# A minibinder against ATP synthase subunit delta

The target was ATP synthase subunit delta from an Acidobacteriota bacterium.

Target sequence: MTSAVTRRYARALADVALEERRADQVLGELQTVRQLLIDYPQLFEALTNPALPFARKRTILEAVAPRIPVSHTTLNFLLVLLRAARLGQFEQVLEAYQMALDESRGVVRGTVSSAKSLDQLTQARLESMLTDRTGKTVSLSYVEDSSLIGGVKVQLGSTIFDGSIRAQLKQIKEQLKAE

Starting binder: DDEIISIPFDPDDPDIFVADGQFYYLSDNGNSYALVRIEEDGRAVFRRSPRGRFTEDEAAEYYFERLKSLIRNN

The two are predicted to dock like this:
């Protein structure tokens, strides 16, 4: 789980990025930065090394930034993390940023696993049911899992789930078995 | 909860803020610390001050606005 301070950093970024109408661009840029730090672990190590002064780490980051590339909002945020010595928590910050955007937009994010691909009508029915029960926009990722025998699993990122939703999910599971 | 902390002093550190001529530090857990002194080697000594000049809510709001400003203007 993310720390309180990490969530505040992510919330501050979300507020600024939403005001600038570039919240999704910033999200994509942060995801690219994440992949870069994974692909080049010596870069991540240098930027998180307590023995290097901020000015040296800033020079390294500013040399890399054009290759990403990143907007000024994302670069400023990376420099803020770097100065605070919090770049080592980047994964948690990125997760918290997505959660902050979802919260601001009234979105519930989840994953639906099923034994075989759900058709568009079944997906729409599931999304409508979850929207009705949560009162929020639902963003679902659909994953095929052949180990499920004619069934469906629904995981919501914020873990909002009640007994009436369970009964409706059971009905969808029975519908899938009839095929 | 540490009562005293010692960190390198950097007035541009996003976790350090100024109010009424005094420096404060906001920790990972959201606790506020007031600057006691700056050592000759440049390290700043802060003392836990959750009820000093600011309440924890006021300190958190000031910190949040400062953080947004740094993202906009850095």
């Amino acid at each position: 789980m993310t720390s309180a301070v990490t969530r505040r950093y992510a919330r501050a970024l979300a507020d600024v990025a939403l005001e600038e109408r570039r919240a999704d661009q910033v999200l994509g840029e942060l995801q690219t930065v994440r992949q870069l730090l994974i692909d080049y672990p010596q870069l991540f190590e240098a930027l998180t090394n307590p023995a290097l002064p901020f000015a040296r780490k800033r020079t390294i980051l500013e040399a890399v930034a054009p290759r990403i590339p990143v907007s000024h909002t994302t670069l400023n945020f990376l420099l803020v993390l770097l100065r605070a010595a919090r770049l080592g928590q980047f994964e948690q910050v990125l997760e918290a940023y997505q959660m902050a955007l979802d919260e601001s937009r009234g979105v519930v994010r989840g994953t639906v696993s099923s034994a075989k691909s759900l058709d568009q009508l079944t997906q729409a029915r599931l999304e409508s049911m979850l929207t009705d029960r949560t009162g929020k926009t639902v963003s679902l990722s659909y994953v095929e899992d052949s180990s499920l025998i004619g069934g469906v699993k629904v995981q919501l990122g914020s873990t909002i789930f009640d007994g009436s939703i369970r009964a409706q999910l059971k009905q969808i599971k029975e519908q899938l078995k009839a095929e | 909860d540490d009562e005293i902390i010692s960190i390198p002093f950097d007035p541009d550190d996003p976790d350090i803020f100024v109010a009424d001529g005094q420096f404060y530090y906001l920790s990972d857990n959201g606790n506020s610390y007031a600057l006691v002194r700056i050592e000759e080697d440049g390290r700043a000594v802060f003392r836990r001050s959750p009820r000093g000049r600011f309440t924890e809510d006021e300190a958190a709001e000031y910190y949040f606005e400062r953080l947004k400003s740094l993202i906009r203007n850095n």

All structures and outcomes described here were computed, and none was measured in an experiment.

## The binder's acidic loops

According to the prediction, asparagine in place of the binder's Asp15 left its hold on the target about the same. The aspartate had made a hydrogen bond to target Tyr9 and a salt bridge with target Arg86. The neutral amide kept only the hydrogen bond, suggesting that the charge was dispensable. The starting design remained the incumbent, the best so far.

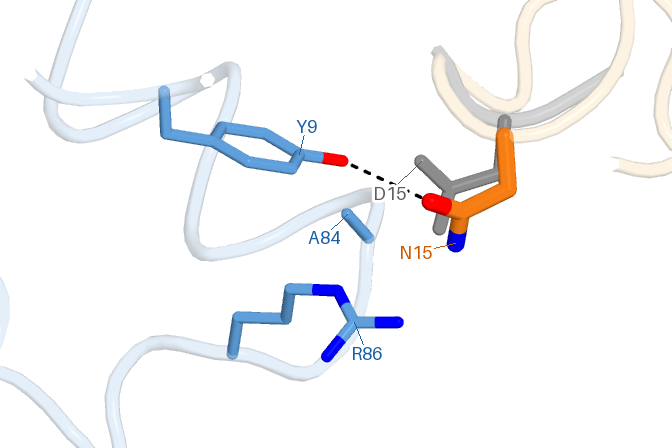
Asparagine (orange) in place of Asp15 (gray), with target Tyr9, Ala84 and Arg86 (blue). Throughout, dashed lines are the polar contacts of just the one model drawn; the text goes by what most predictions agree on, which may be fewer bonds.

The variant with leucine in place of Asp28 was predicted to bind about as tightly as the incumbent. Leucine could not form this loop aspartate's salt bridge with target Arg86, but the variant had no reliable pose, leaving its contacts uncertain. It was set aside.

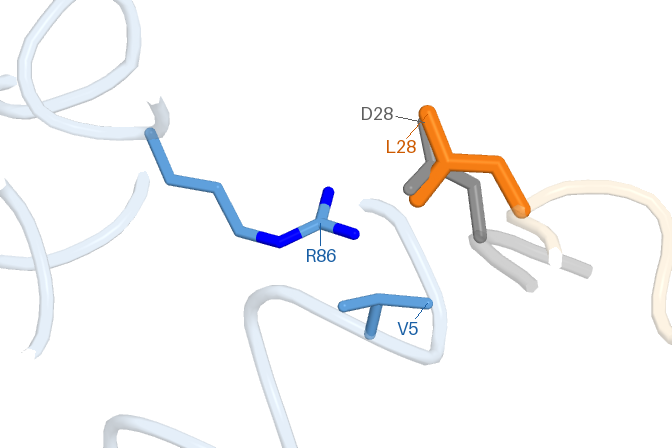
Leucine in place of Asp28, with target Val5 and Arg86.

With serine in place of Asp28, predicted binding strength also persisted, and the incumbent stayed. Again the model could not place the binder with confidence, so neither mutation established that the salt bridge was expendable.

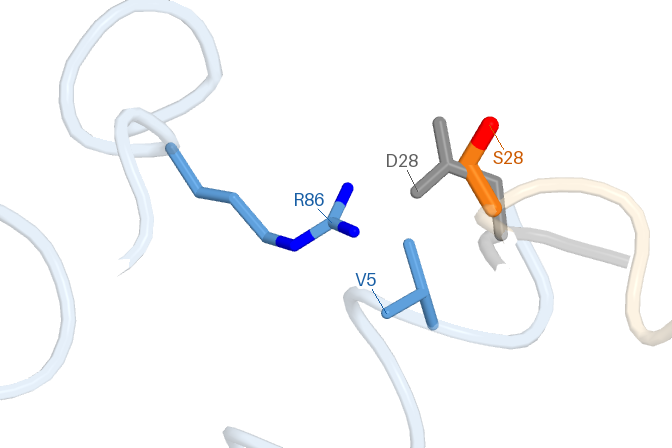
Serine in place of Asp28, with target Val5 and Arg86.

Glutamate in place of Asp13 was predicted to leave binding essentially unchanged. The aspartate had no consistent contact, and the longer side chain only grazed target Arg83 and Ala84, apparently too lightly to matter. It was not kept.

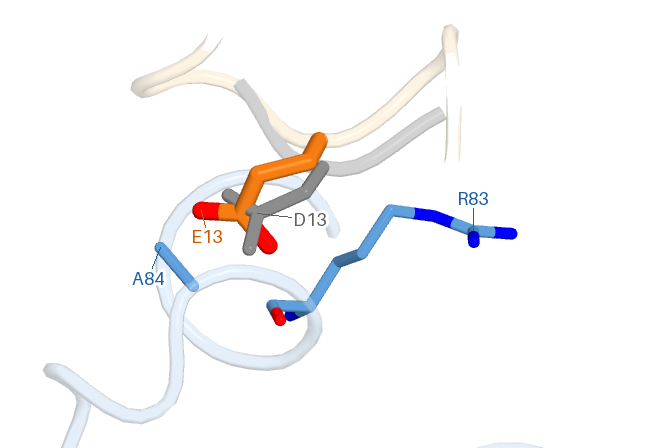
Glutamate in place of Asp13, with target Arg83 and Ala84.

## Around target Arg8, Tyr9 and Arg83

With glycine in place of Ser49 and histidine in place of Tyr63, the binder's engagement with the target was expected to be greatly enhanced. Position 49, in a loop, made no lasting contact before or after. On the binder's helix, Tyr63 had rested against target Arg8, and histidine kept that packing while adding a hydrogen bond. Binder Leu67 also reached Arg8, and Phe64 reached target Asp15. The hydrogen bond was a plausible contributor, but neither mutation was tested alone. Both entered the new incumbent.

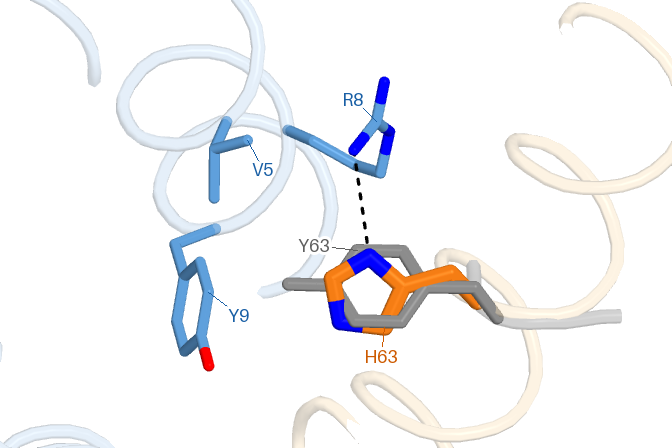
Histidine in place of Tyr63, with target Val5, Arg8 and Tyr9.

With glutamine in place of Leu67, predicted engagement faded. This helix leucine had lain against target Arg8, Tyr9 and Ala12, whereas glutamine retained only Tyr9. A polar amide was probably a poor match for that largely nonpolar patch, and leucine stayed.

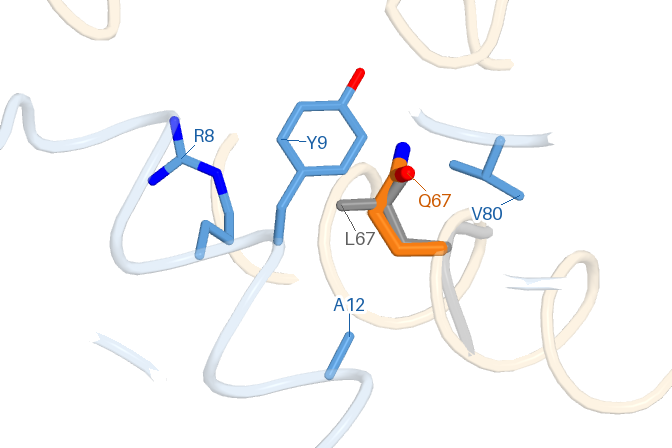
Glutamine in place of Leu67, with target Arg8, Tyr9, Ala12 and Val80.

According to the model, tyrosine in place of Pro14 made the binder far worse at holding the target. The proline had nestled among target Tyr9, Val80, Arg83 and Ala84, while tyrosine touched only Val80 and Arg83. The compact ring probably fitted better and may also have stiffened its loop, and it was retained.

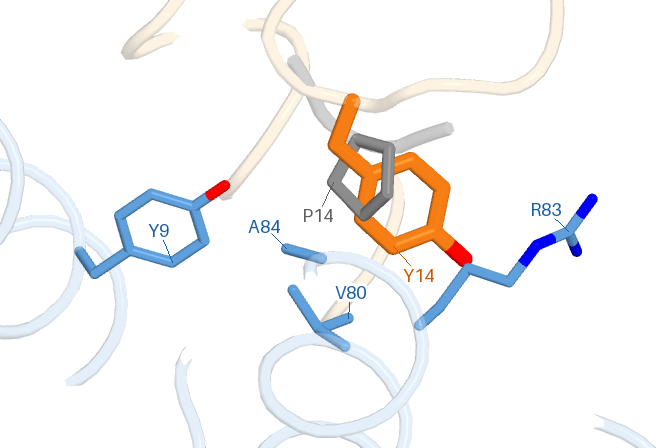
Tyrosine in place of Pro14, with target Tyr9, Val80, Arg83 and Ala84.

The variant with isoleucine in place of Ala60 was predicted to bind more tightly than the incumbent. From the helix, alanine had scarcely reached target Arg8. Isoleucine packed against it, presumably exploiting the hydrocarbon stretch of the arginine side chain, and binder Asp28 gained contact with target Val5. This became the incumbent.

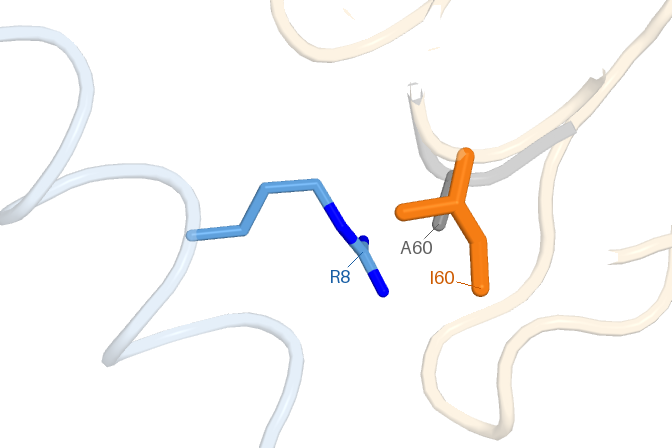
Isoleucine in place of Ala60, with target Arg8.

With glutamate in place of Asp10, computed binding strength shrank sharply. Both acids formed a salt bridge from this loop to target Arg83. Elsewhere, binder Pro14 touched target Tyr9 and Asp28 lost target Val5, small shifts that did not explain so large a fall. Aspartate stayed.

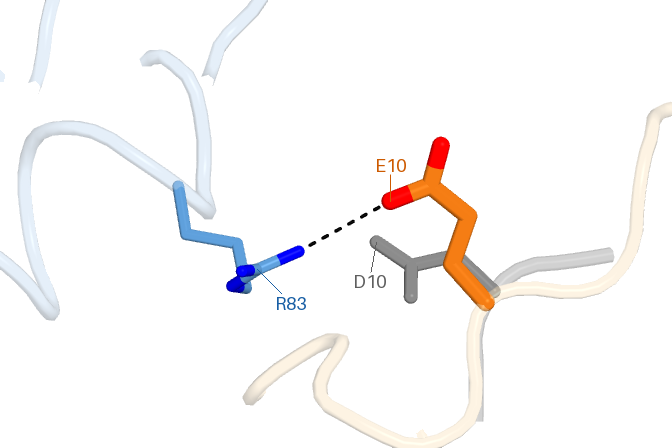
Glutamate in place of Asp10, with target Arg83.

## A strand position and the binder's helix

Arginine in place of Asn31 was predicted to make little difference to binding. Neither side chain made steady contact from this strand position, so the added charge apparently had no target partner. The incumbent stood.

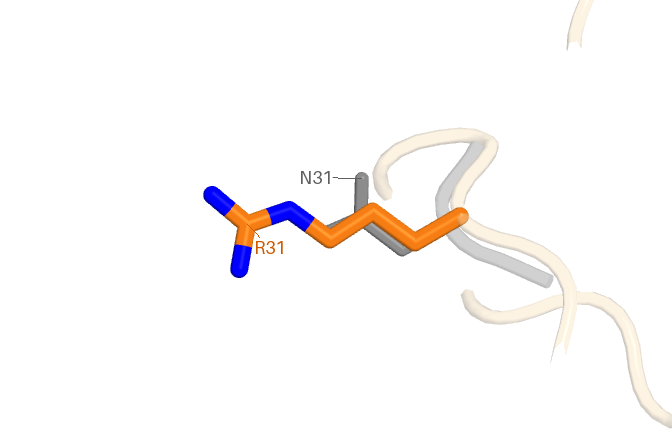
Arginine in place of Asn31, with no target residue near enough to be drawn.

With valine in place of Ile71, engagement was expected to be preserved. Near the end of the helix, isoleucine had packed against target Ala12, Leu13, Val16 and Phe77, with a backbone hydrogen bond to Asn76. Valine lost Ala12 and Leu13 but kept the rest, which evidently sufficed. The mutation was not carried forward.

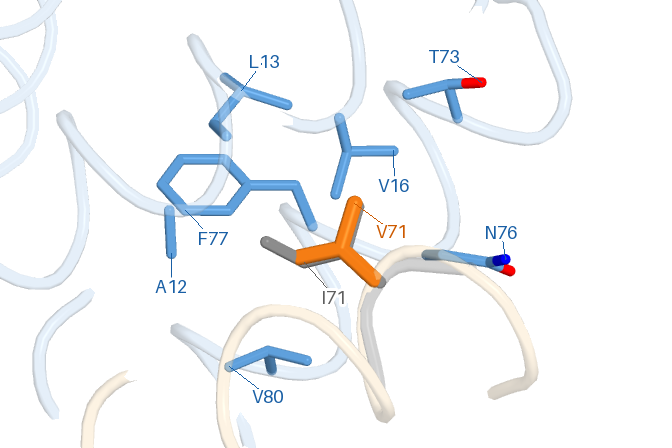
Valine in place of Ile71, with target residues including Ala12, Leu13, Val16, Asn76 and Phe77.

Glutamine in place of Leu67 was tried again, now alongside Ile60, and predicted engagement again declined. Glutamine kept target Tyr9 and reached Val80, but gave up Arg8 and Ala12. Binder Asp10 and Asp12 also lost target Arg83, and a few new contacts elsewhere apparently did not compensate. Leucine remained.

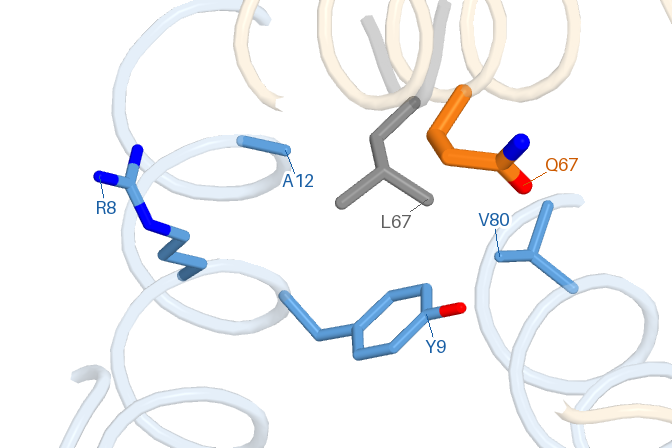
Glutamine in place of Leu67 in the Ile60 design, with target Arg8, Tyr9, Ala12 and Val80.

By the prediction, serine in place of Ile71 together with leucine in place of Asn74 left the binder much worse at holding the target. Ile71 had occupied the nonpolar patch around target Val16 and Phe77, and the terminal Asn74 had leaned on target Asn76. No trustworthy pose emerged for the variant. A small polar serine would suit that patch poorly, but the two effects could not be separated, and neither mutation was kept.

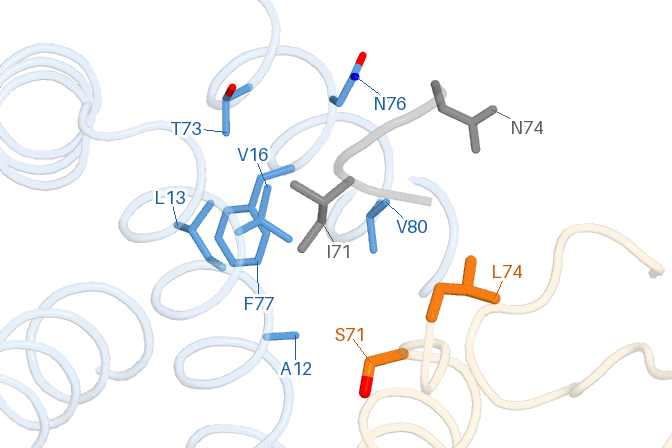
Serine in place of Ile71 and leucine in place of Asn74, laid onto the earlier design's pose, with target residues including Val16, Asn76 and Phe77.

The variant with isoleucine in place of Phe64 was modelled as binding more tightly than the incumbent. Phenylalanine had covered target Arg11, Ala12 and Asp15, and isoleucine exchanged Asp15 for Arg8. Binder Leu67 lost Arg8, but Leu26 now packed against it, and the backbones of Ser27 and Asp28 hydrogen-bonded to it. The smaller side chain may have let the arginine settle against that strand and loop. This became the incumbent.

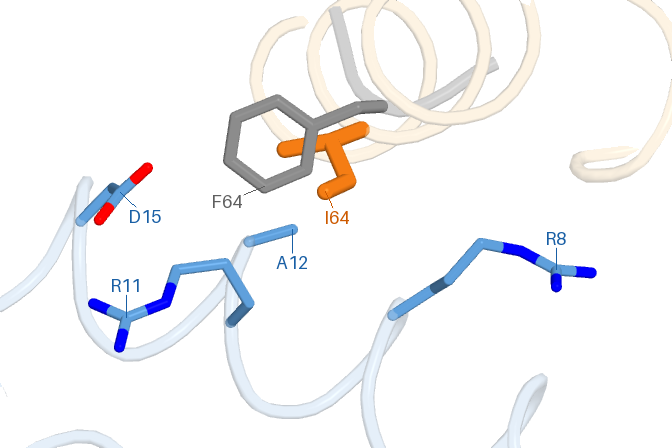
Isoleucine in place of Phe64, with target Arg8, Arg11, Ala12 and Asp15.

With tyrosine in place of Leu67, predicted binding strength dropped steeply. Tyrosine kept leucine's packing on target Tyr9 and Ala12, and both touched and hydrogen-bonded to Arg8. That arginine also gained bonds to binder Asp15 and Leu26, but lost its hydrogen bonds to Asp28 and His63 and its packing with Ile60. The bulky ring probably displaced it from a better arrangement. The incumbent stayed.

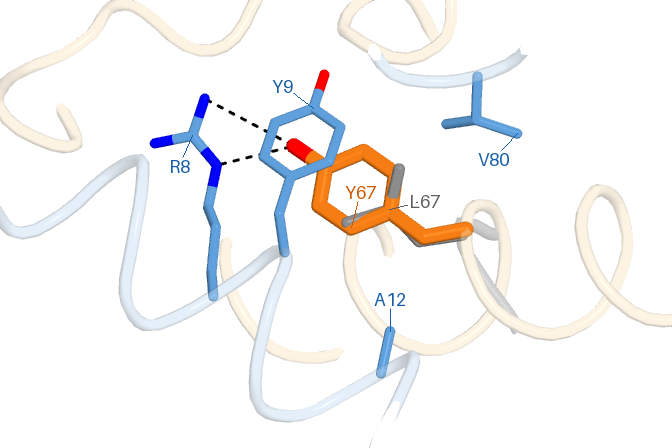
Tyrosine in place of Leu67, with target Arg8, Tyr9, Ala12 and Val80.

## What the target wants from a binder

The best design carried Gly49, Ile60, His63 and Ile64. It was predicted to bind far better than the starting design, with a confidently modelled interface.

Final binder: DDEIISIPFDPDDPDIFVADGQFYYLSDNGNSYALVRIEEDGRAVFRRGPRGRFTEDEAIEYHIERLKSLIRNN

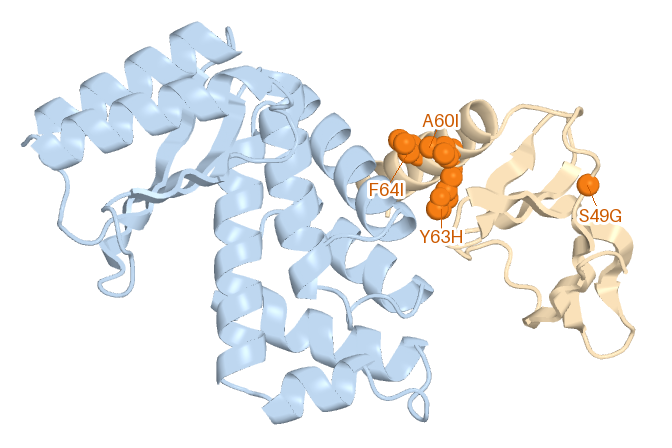
The final complex, with the target pale blue, the binder pale orange and the side chains that differ from the start as orange spheres.

The predictions favored surrounding target Arg8 with branched nonpolar side chains at binder positions 60 and 64, and hydrogen bonds from His63 and the backbone at 27 and 28, although His63 was never tested apart from Gly49. They favored leucine at 67 against target Tyr9 and Ala12, and isoleucine or valine at 71 against target Val16 and Phe77. In the binder's loop, they preferred proline at 14 and the shorter acid, aspartate, at 10, opposite target Arg83. Binder Lys68 and Arg72 formed salt bridges with target Asp15 and Glu19 but were never varied.

The predictions argued against glutamine or tyrosine at 67, tyrosine at 14, glutamate at 10, and serine at 71 combined with leucine at 74. They were indifferent to the mutations tried at 13, 15 and 31, and less certainly at 28.